# Substitutions in a nanobody designed against a Vibrio HMA domain-containing protein

Target sequence, from a Vibrio HMA domain-containing protein: MNLCSCTIVLKNNHTMTFDNVEQTLGIIDEHGVNNIDNITIATSDGKNTLSYNNLSIEESIESLMSL

Starting nanobody (VHH) sequence: QVQLQESGGGLVQPGGSLRLSCAASGFTLSDSFTYWVRQAPEKGLEWVSTIFSKEGRTYYKDSVKGRFTVSRDNAKNTLYLQMNSLKPEDAAQYYCAKLGFYYDSSGNLIGDKRYRGQGTQVTVSS

The predicted pose of the binder on its target:
């Protein structure tokens, strides 16, 4: 499984999208969990793309750290 | 220069406890995303636990929740992993790690690194 994109929605409704795990984790840490509204992660196995919408911070960390 | 030095590994029986330490130098723990990963002989690196930089929030892989606790002592610049109720499947080389990355003037990711130490071995035998 490889990261296709990670979309972070901030509490002020601004959105950011990244395709790099380390960058995404760094942005989550930099903004702080209190400023993040939700996270969507899309992954691919080369055939199919799976999207995981409205992830909690915990779910997002586990998913990203597993890639 | 960034250095991470793990210690505290050893042999323990199932159900036992160990506390791992990670002495950090060349950077400040409270300014960094730091974490523990582990590697068993047959497996790749597996994420275990993370502590966020500023507020120190902690997150755990499901299989270790309630048994492991990550913490840090900012005055000593040292990261800890308290491991309780150890199981044979927890046996691994444990590494302390940090993220290191930066962006250029155009917003491109440069130097996406993960720093880690030499590791410390945890063995769980029945």
């Amino acid at each position: 499984m490889n990261l296709c994109s990670c979309t972070i929605v901030l509490k002020n409704n601004h959105t950011m999208t990244f395709d790099n795990v380390e960058q995404t984790l760094g942005i989550i840490d930099e903004h702080g969990v209190n400023n993040i509204d939700n996270i969507t992660i899309a992954t691919s196995d080369g055939k199919n793309t799976l999207s995981y919408n409205n992830l909690s911070i915990e779910e997002s960390i586990e998913s990203l750290m597993s890639l | 220069q960034v250095q991470l030095q793990e210690s505290g590994g050893g042999l323990v029986q199932p159900g036992g406890s160990l506390r791992l330490s990670c002495a950090a130098s060349g950077f400040t723990l409270s300014d960094s995303f730091t974490y523990w990963v582990r590697q068993a002989p047959e497996k790749g690196l597996e994420w275990v636990s993370t502590i966020f930089s500023k507020e120190g929030r902690t997150y755990y892989k499901d299989s270790v929740k309630g048994r492991f606790t990550v913490s840090r002592d900012n005055a000593k610049n040292t990261l800890y992993l308290q491991m309780n109720s150890l199981k044979p499947e927890d046996a691994a080389q444990y590494y302390c790690a940090k993220l290191g990355f930066y962006y250029d003037s155009s917003g491109n990711l440069i130097g996406d690194k993960r720093y880690r130490g030499q590791g410390t071995q945890v063995t769980v035998s029945s």

The site was largely helical. One stretch of the target presented Leu25, Ile28 and Val33 among the acidic Glu22, Asp29 and Glu30, and another presented Ile57, Ile61 and Met65 beside Glu58 and Glu62. The nanobody covered this surface with its three CDR loops and part of its framework. Residues are numbered sequentially along each chain, not by an antibody scheme.

All structures and outcomes here were computed predictions, not measurements. Each step made one substitution in the parent, meaning the best design up to that point.

## 1. Isoleucine in place of Glu55

With isoleucine in place of Glu55 in CDR2, the design ranked far worse and was set aside. The glutamate had made a hydrogen bond to the target's Asn34, which isoleucine's side chain cannot do. A hydrophobic group may suit this loop position poorly, but the variant could not be placed reliably on the target, so its contacts offered no explanation.

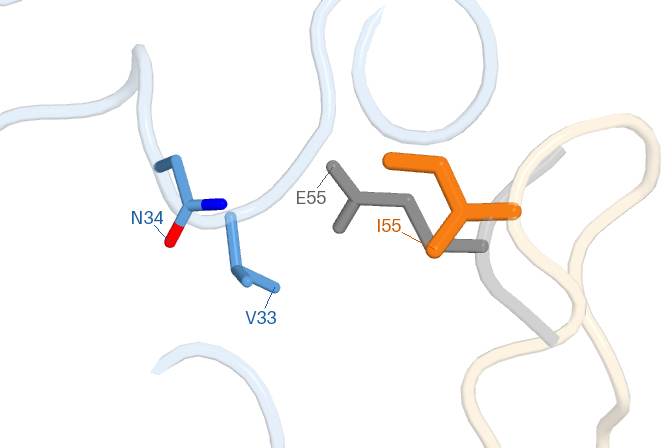
Isoleucine (orange) in place of Glu55 (gray), with the target's Val33 and Asn34 in blue. Dashes in these pictures mark polar contacts in a single prediction; some don't hold up in repeat predictions, and the text doesn't count them.

## 2. Arginine in place of Phe52

Arginine in place of Phe52, also in CDR2, was predicted to impair binding severely, and the parent stayed. The phenyl ring had rested against the target's Ile28, Asp29, Val33 and Ile61, whereas the variant gave no trustworthy arrangement of the complex. Despite the nearby aspartate, this patch was mostly nonpolar, and burying a strongly polar group there was probably costly.

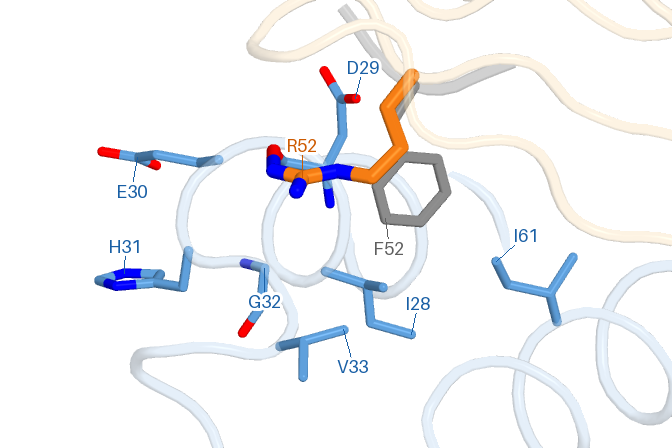
Arginine in place of Phe52, with target residues including Ile28, Asp29, Val33 and Ile61.

## 3. Threonine in place of Leu109

Threonine in place of Leu109 in CDR3 left the ranking about the same and was not kept. Leucine had lain against the target's Gln23, which the shorter threonine only grazed. That side-chain contact apparently contributed little.

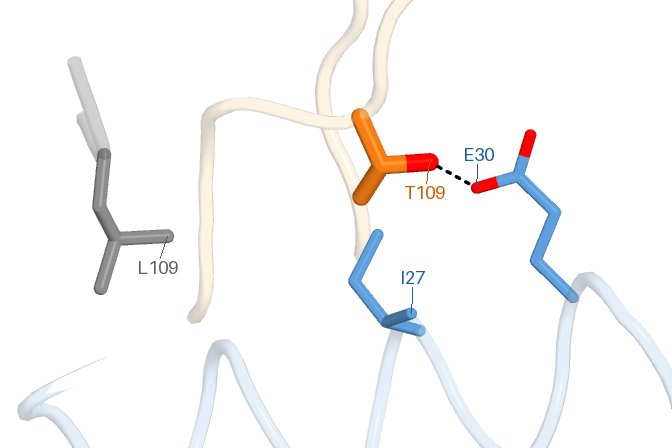
Threonine in place of Leu109, with the old binder laid onto the new pose and the target's Ile27 and Glu30 shown.

## 4. Aspartate in place of Glu55

Aspartate in place of Glu55 made no appreciable difference to predicted binding, so glutamate remained. Shorter by one methylene, aspartate lost the hydrogen bond to the target's Asn34 and merely brushed its Val33. Elsewhere, the binder's Lys54 met the target's Glu30, and the binder's Asp62 no longer sat near the like-charged target Glu62. Taken with step 1, this suggested that polarity or negative charge at position 55 mattered more than the particular hydrogen bond.

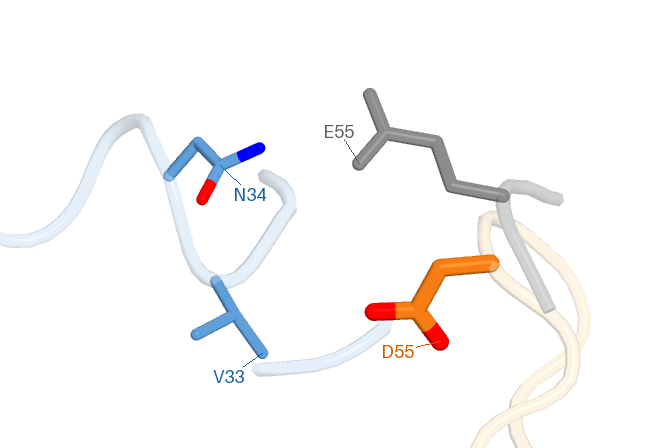
Aspartate in place of Glu55, with the target's Val33 and Asn34.

## 5. Histidine in place of Tyr103

The modelled interface improved with histidine in place of Tyr103 in CDR3, and this variant became the parent. Tyrosine had made no consistent contact, whereas histidine formed a hydrogen bond to the target's Glu30. The binder's Leu109 also gained contacts with the target's Gly26 and Glu30. The smaller imidazole ring plausibly put a donor where the carboxylate could reach it and let the loop settle closer.

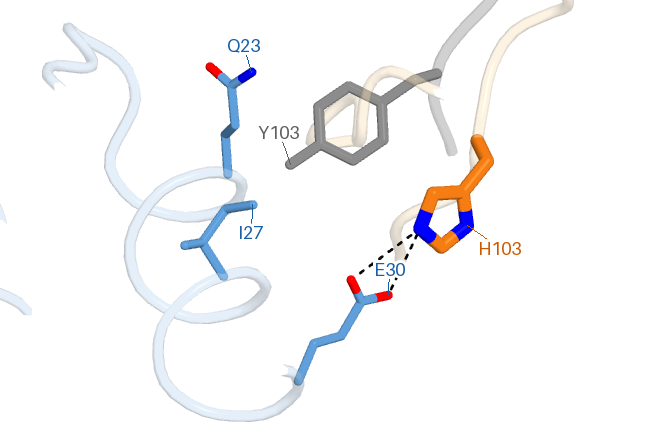
Histidine in place of Tyr103, with the target's Gln23, Ile27 and Glu30.

## 6. Tryptophan in place of Phe33

Tryptophan in place of Phe33 in CDR1 was predicted to destabilize the complex and was dropped. Phenylalanine had touched the target's Leu25, Asp29 and Met65. Tryptophan kept the first two but exchanged Met65 for Ile61, which suggested that the larger indole fitted this space less well.

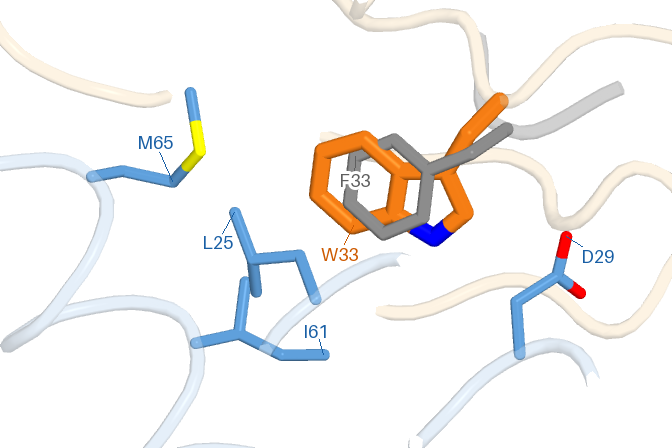
Tryptophan in place of Phe33, with the target's Leu25, Asp29, Ile61 and Met65.

## 7. Lysine in place of Arg114

With lysine in place of Arg114 in CDR3, the design ranked level with the parent, which was retained. Both side chains lay against the target's Glu22 and formed a salt bridge with it. Either positive group on a long, flexible chain seemed able to serve.

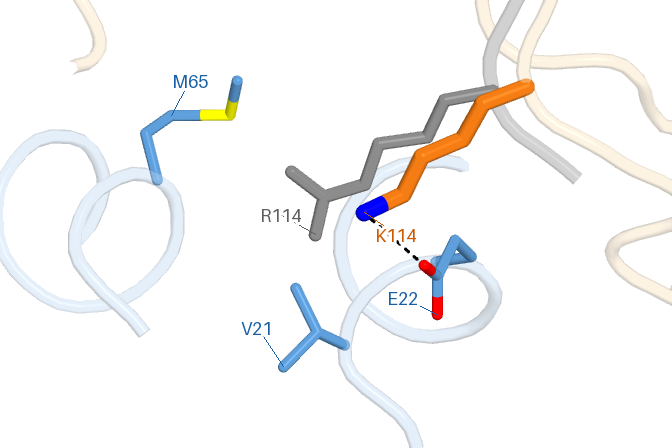
Lysine in place of Arg114, with the target's Val21, Glu22 and Met65.

## 8. Lysine in place of Leu99

Lysine in place of Leu99 in CDR3 made the nanobody less likely to bind, by the model, and was not carried forward. Leucine had contacted the target's Glu22 and Leu25, while lysine kept only Glu22, and the pose shifted. The binder's Lys65 gained a salt bridge to the target's Glu62, but the binder's Phe33, Trp47 and Tyr59 parted from the target's Met65, Ile61 and Ile57, respectively. The new ion pair apparently did not repay the lost hydrophobic contact.

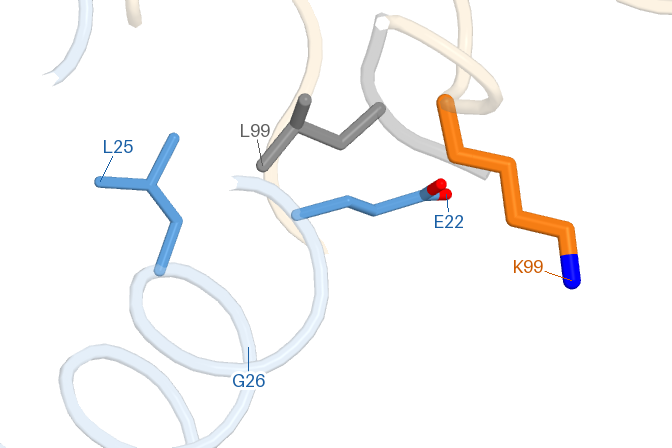
Lysine in place of Leu99, with the target's Glu22, Leu25 and Gly26.

## 9. Threonine in place of Gly100

Predicted binding was essentially unchanged by threonine in place of Gly100 in CDR3, and glycine stayed. Glycine had skimmed the target's Glu22, and threonine found no lasting partner. The binder's Asp62 gained a backbone hydrogen bond to the target's Glu62, while the binder's Phe52 lost target Val33 and its Leu109 lost target Gln23 and Glu30. These changes may have offset one another.

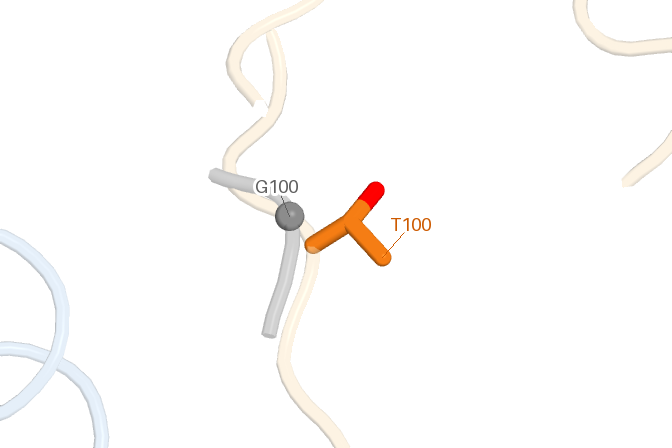
Threonine in place of Gly100, with no target residue near enough to be drawn.

## 10. Proline in place of Arg57

Proline in place of Arg57 in CDR2 was predicted to stabilize the complex, and it joined His103 in the parent. Arginine had leaned on the target's Val33 and made a hydrogen bond to its Asn34. Proline kept only the Val33 contact, so the contacts alone did not explain the gain. Its ring may have restrained the loop in a useful shape while offering the valine a compact nonpolar surface.

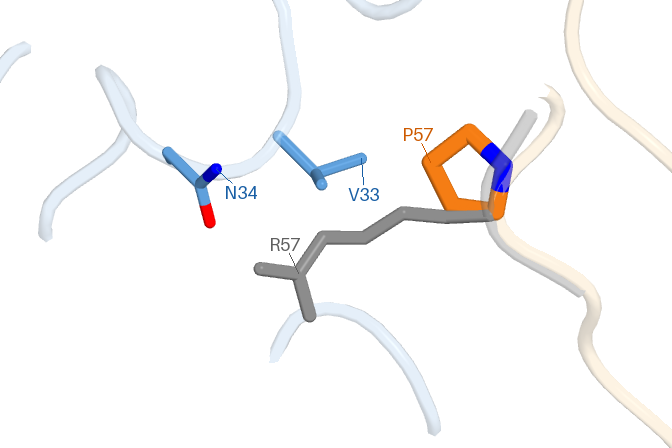
Proline in place of Arg57, with the target's Val33 and Asn34.

## 11. Valine in place of Leu29

The ranking hardly moved with valine in place of Leu29 in CDR1, and the parent was kept. Neither residue engaged the target consistently, so this conservative exchange presumably left the binding surface undisturbed.

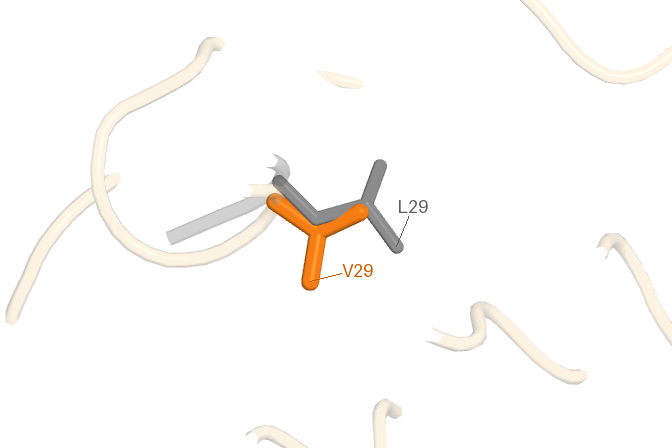
Valine in place of Leu29, with no target residue close enough to appear.

## 12. Tyrosine in place of Phe52

The modelled interface deteriorated sharply with tyrosine in place of Phe52, and the substitution was discarded. Tyrosine met the same target residues as phenylalanine: Ile28, Asp29, Val33 and Ile61. The binder's Tyr60 gained a backbone hydrogen bond to the target's Glu58, and the binder's Phe33 lost target Met65. These modest changes hardly accounted for so large a drop. As with arginine, a likely cost was a polar group, here a hydroxyl, confined in a mostly hydrophobic patch.

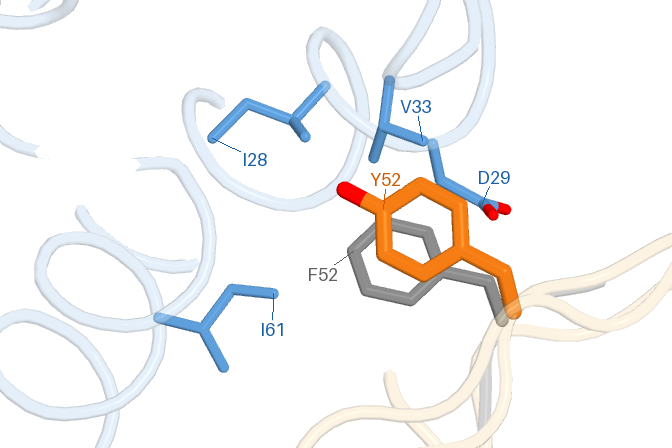
Tyrosine in place of Phe52, with the target's Ile28, Asp29, Val33 and Ile61.

## 13. Glycine in place of Phe52

Glycine in place of Phe52 ranked about the same as the parent and was not adopted. Of the ring's contacts, only a faint touch on the target's Asp29 survived. The binder's Phe33 traded target Leu25 for Ile61, its Tyr60 gained a backbone hydrogen bond to target Glu58, and its Pro57 and Tyr59 lost target Val33. Rearranged neighbours may have compensated for the missing ring. In these predictions, removing the side chain was tolerated far better than installing arginine or tyrosine.

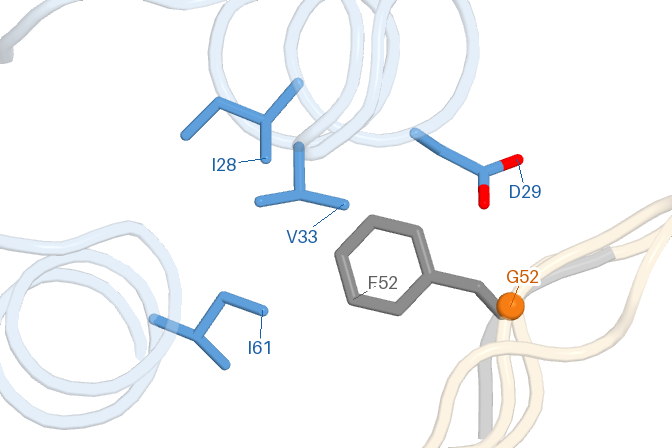
Glycine in place of Phe52, with the target's Ile28, Asp29, Val33 and Ile61.

## 14. Arginine in place of Phe33

Arginine in place of Phe33 was predicted to impair binding greatly, so phenylalanine remained. Arginine formed a salt bridge with the target's Glu22 and a hydrogen bond to its backbone, keeping Leu25 but giving up Asp29 and Met65. The pose shifted, separating the binder's Tyr59, Leu99 and Leu109 from the target's Val33, Leu25 and Gln23, respectively. As in step 8, a new salt bridge seemed a poor exchange for disturbed packing.

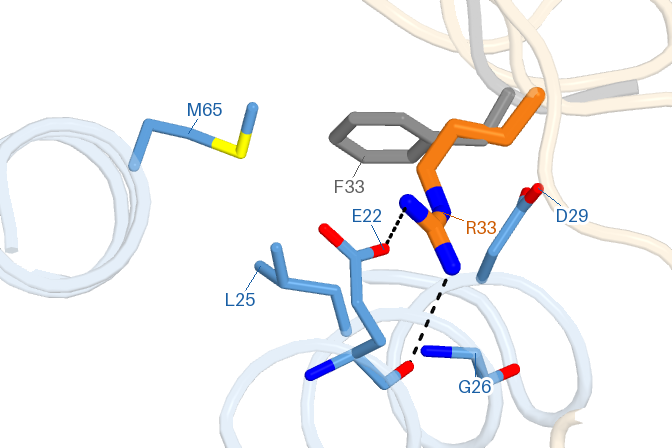
Arginine in place of Phe33, with the target's Glu22, Leu25, Gly26, Asp29 and Met65.

## 15. Glutamine in place of Leu109

With glutamine in place of Leu109, the nanobody was about as likely to bind, by the model, and the parent stood. Leucine by then contacted the target's Gln23, Gly26, Ile27 and Glu30, with a backbone hydrogen bond to Gln23. Glutamine instead made hydrogen bonds to the target's Asp29 and Gly26 backbone, and lay against Glu30, bonding to it through its own backbone.

The binder's Phe101, Asn108 and Ile110 picked up target Asp29, Ile27 and Gln23, respectively, but its His103 lost the bond to Glu30. One network appeared to have replaced another of similar worth.

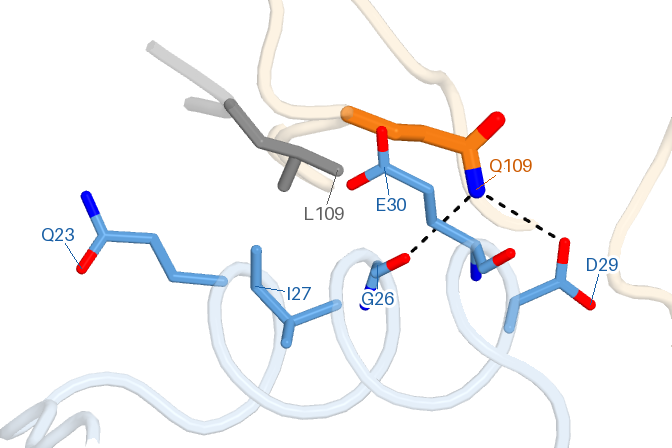
Glutamine in place of Leu109, with the target's Gln23, Gly26, Ile27, Asp29 and Glu30.

## 16. Glycine in place of Asp112

Glycine in place of Asp112 in CDR3 was predicted to improve binding and was carried forward with His103 and Pro57. Both residues only grazed the target's Glu22, although in the starting design the aspartate's charge had lain close to it. The binder's Phe101 gained target Leu25, while its Leu109 lost target Ile27. Relief of repulsion between carboxylates was a plausible cause, and glycine's flexibility may also have helped the loop fit.

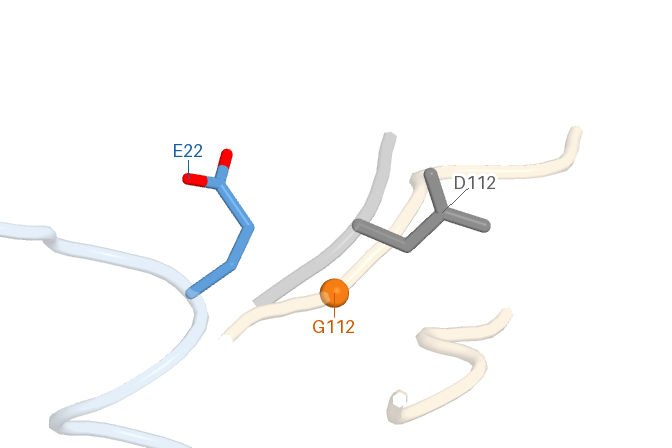
Glycine in place of Asp112, with the target's Glu22.

## 17. Glutamate in place of Tyr35

Glutamate in place of Tyr35 in CDR1 ranked worse and was not kept. Tyrosine had rested on the target's Met65, which glutamate scarcely reached. The binder's Trp47 lost target Ile61, and its Tyr59 lost target Val33 and Ile57. The target's Glu62 gained a salt bridge with the binder's Lys65 but also came near the binder's like-charged Asp62. The substitution probably suffered both from thinner hydrophobic contact and from adding negative charge opposite an acidic surface.

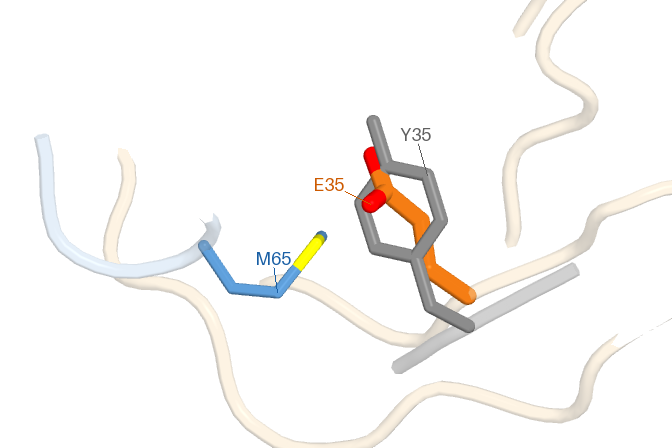
Glutamate in place of Tyr35, with the target's Met65.

## The resulting design

The best design carried proline in place of Arg57, histidine in place of Tyr103 and glycine in place of Asp112. It ranked far better than the start, and its interface was predicted with confidence.

Final sequence: QVQLQESGGGLVQPGGSLRLSCAASGFTLSDSFTYWVRQAPEKGLEWVSTIFSKEGPTYYKDSVKGRFTVSRDNAKNTLYLQMNSLKPEDAAQYYCAKLGFYHDSSGNLIGGKRYRGQGTQVTVSS

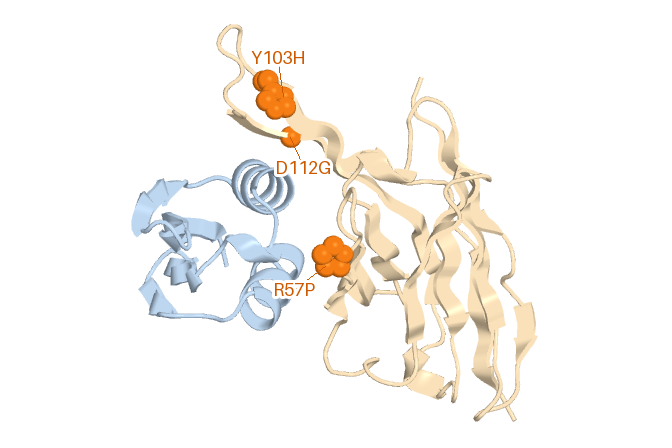
The whole final complex, with the target pale blue, the binder pale orange and the side chains that differ from the start as orange spheres.

## What the predictions favored

The predictions favored a hydrophobic centre, with the binder's Phe33, Tyr35 and Leu99 covering the target's Leu25 and Met65. The binder's Trp47, Phe52 and Tyr59 extended it over target Ile61, and its Lys65 paired with target Glu58, though positions 47, 59 and 65 were never varied.

Around that centre, the model preferred proline at 57 against the target's Val33, histidine at 103 as a hydrogen-bond partner for target Glu30, and glycine over aspartate at 112 near target Glu22. Either acidic residue served at binder position 55, either arginine or lysine at 114, and leucine, threonine or glutamine at 109.

The choices to avoid, by the model, were charged side chains in the binder's centre (arginine at 33 or 52, glutamate at 35, lysine at 99), a larger ring at 33, a ring hydroxyl at 52 and isoleucine at 55. Acidic as this site was, its predicted complexes fared best when the hydrophobic centre stayed intact and polar interactions were adjusted around it.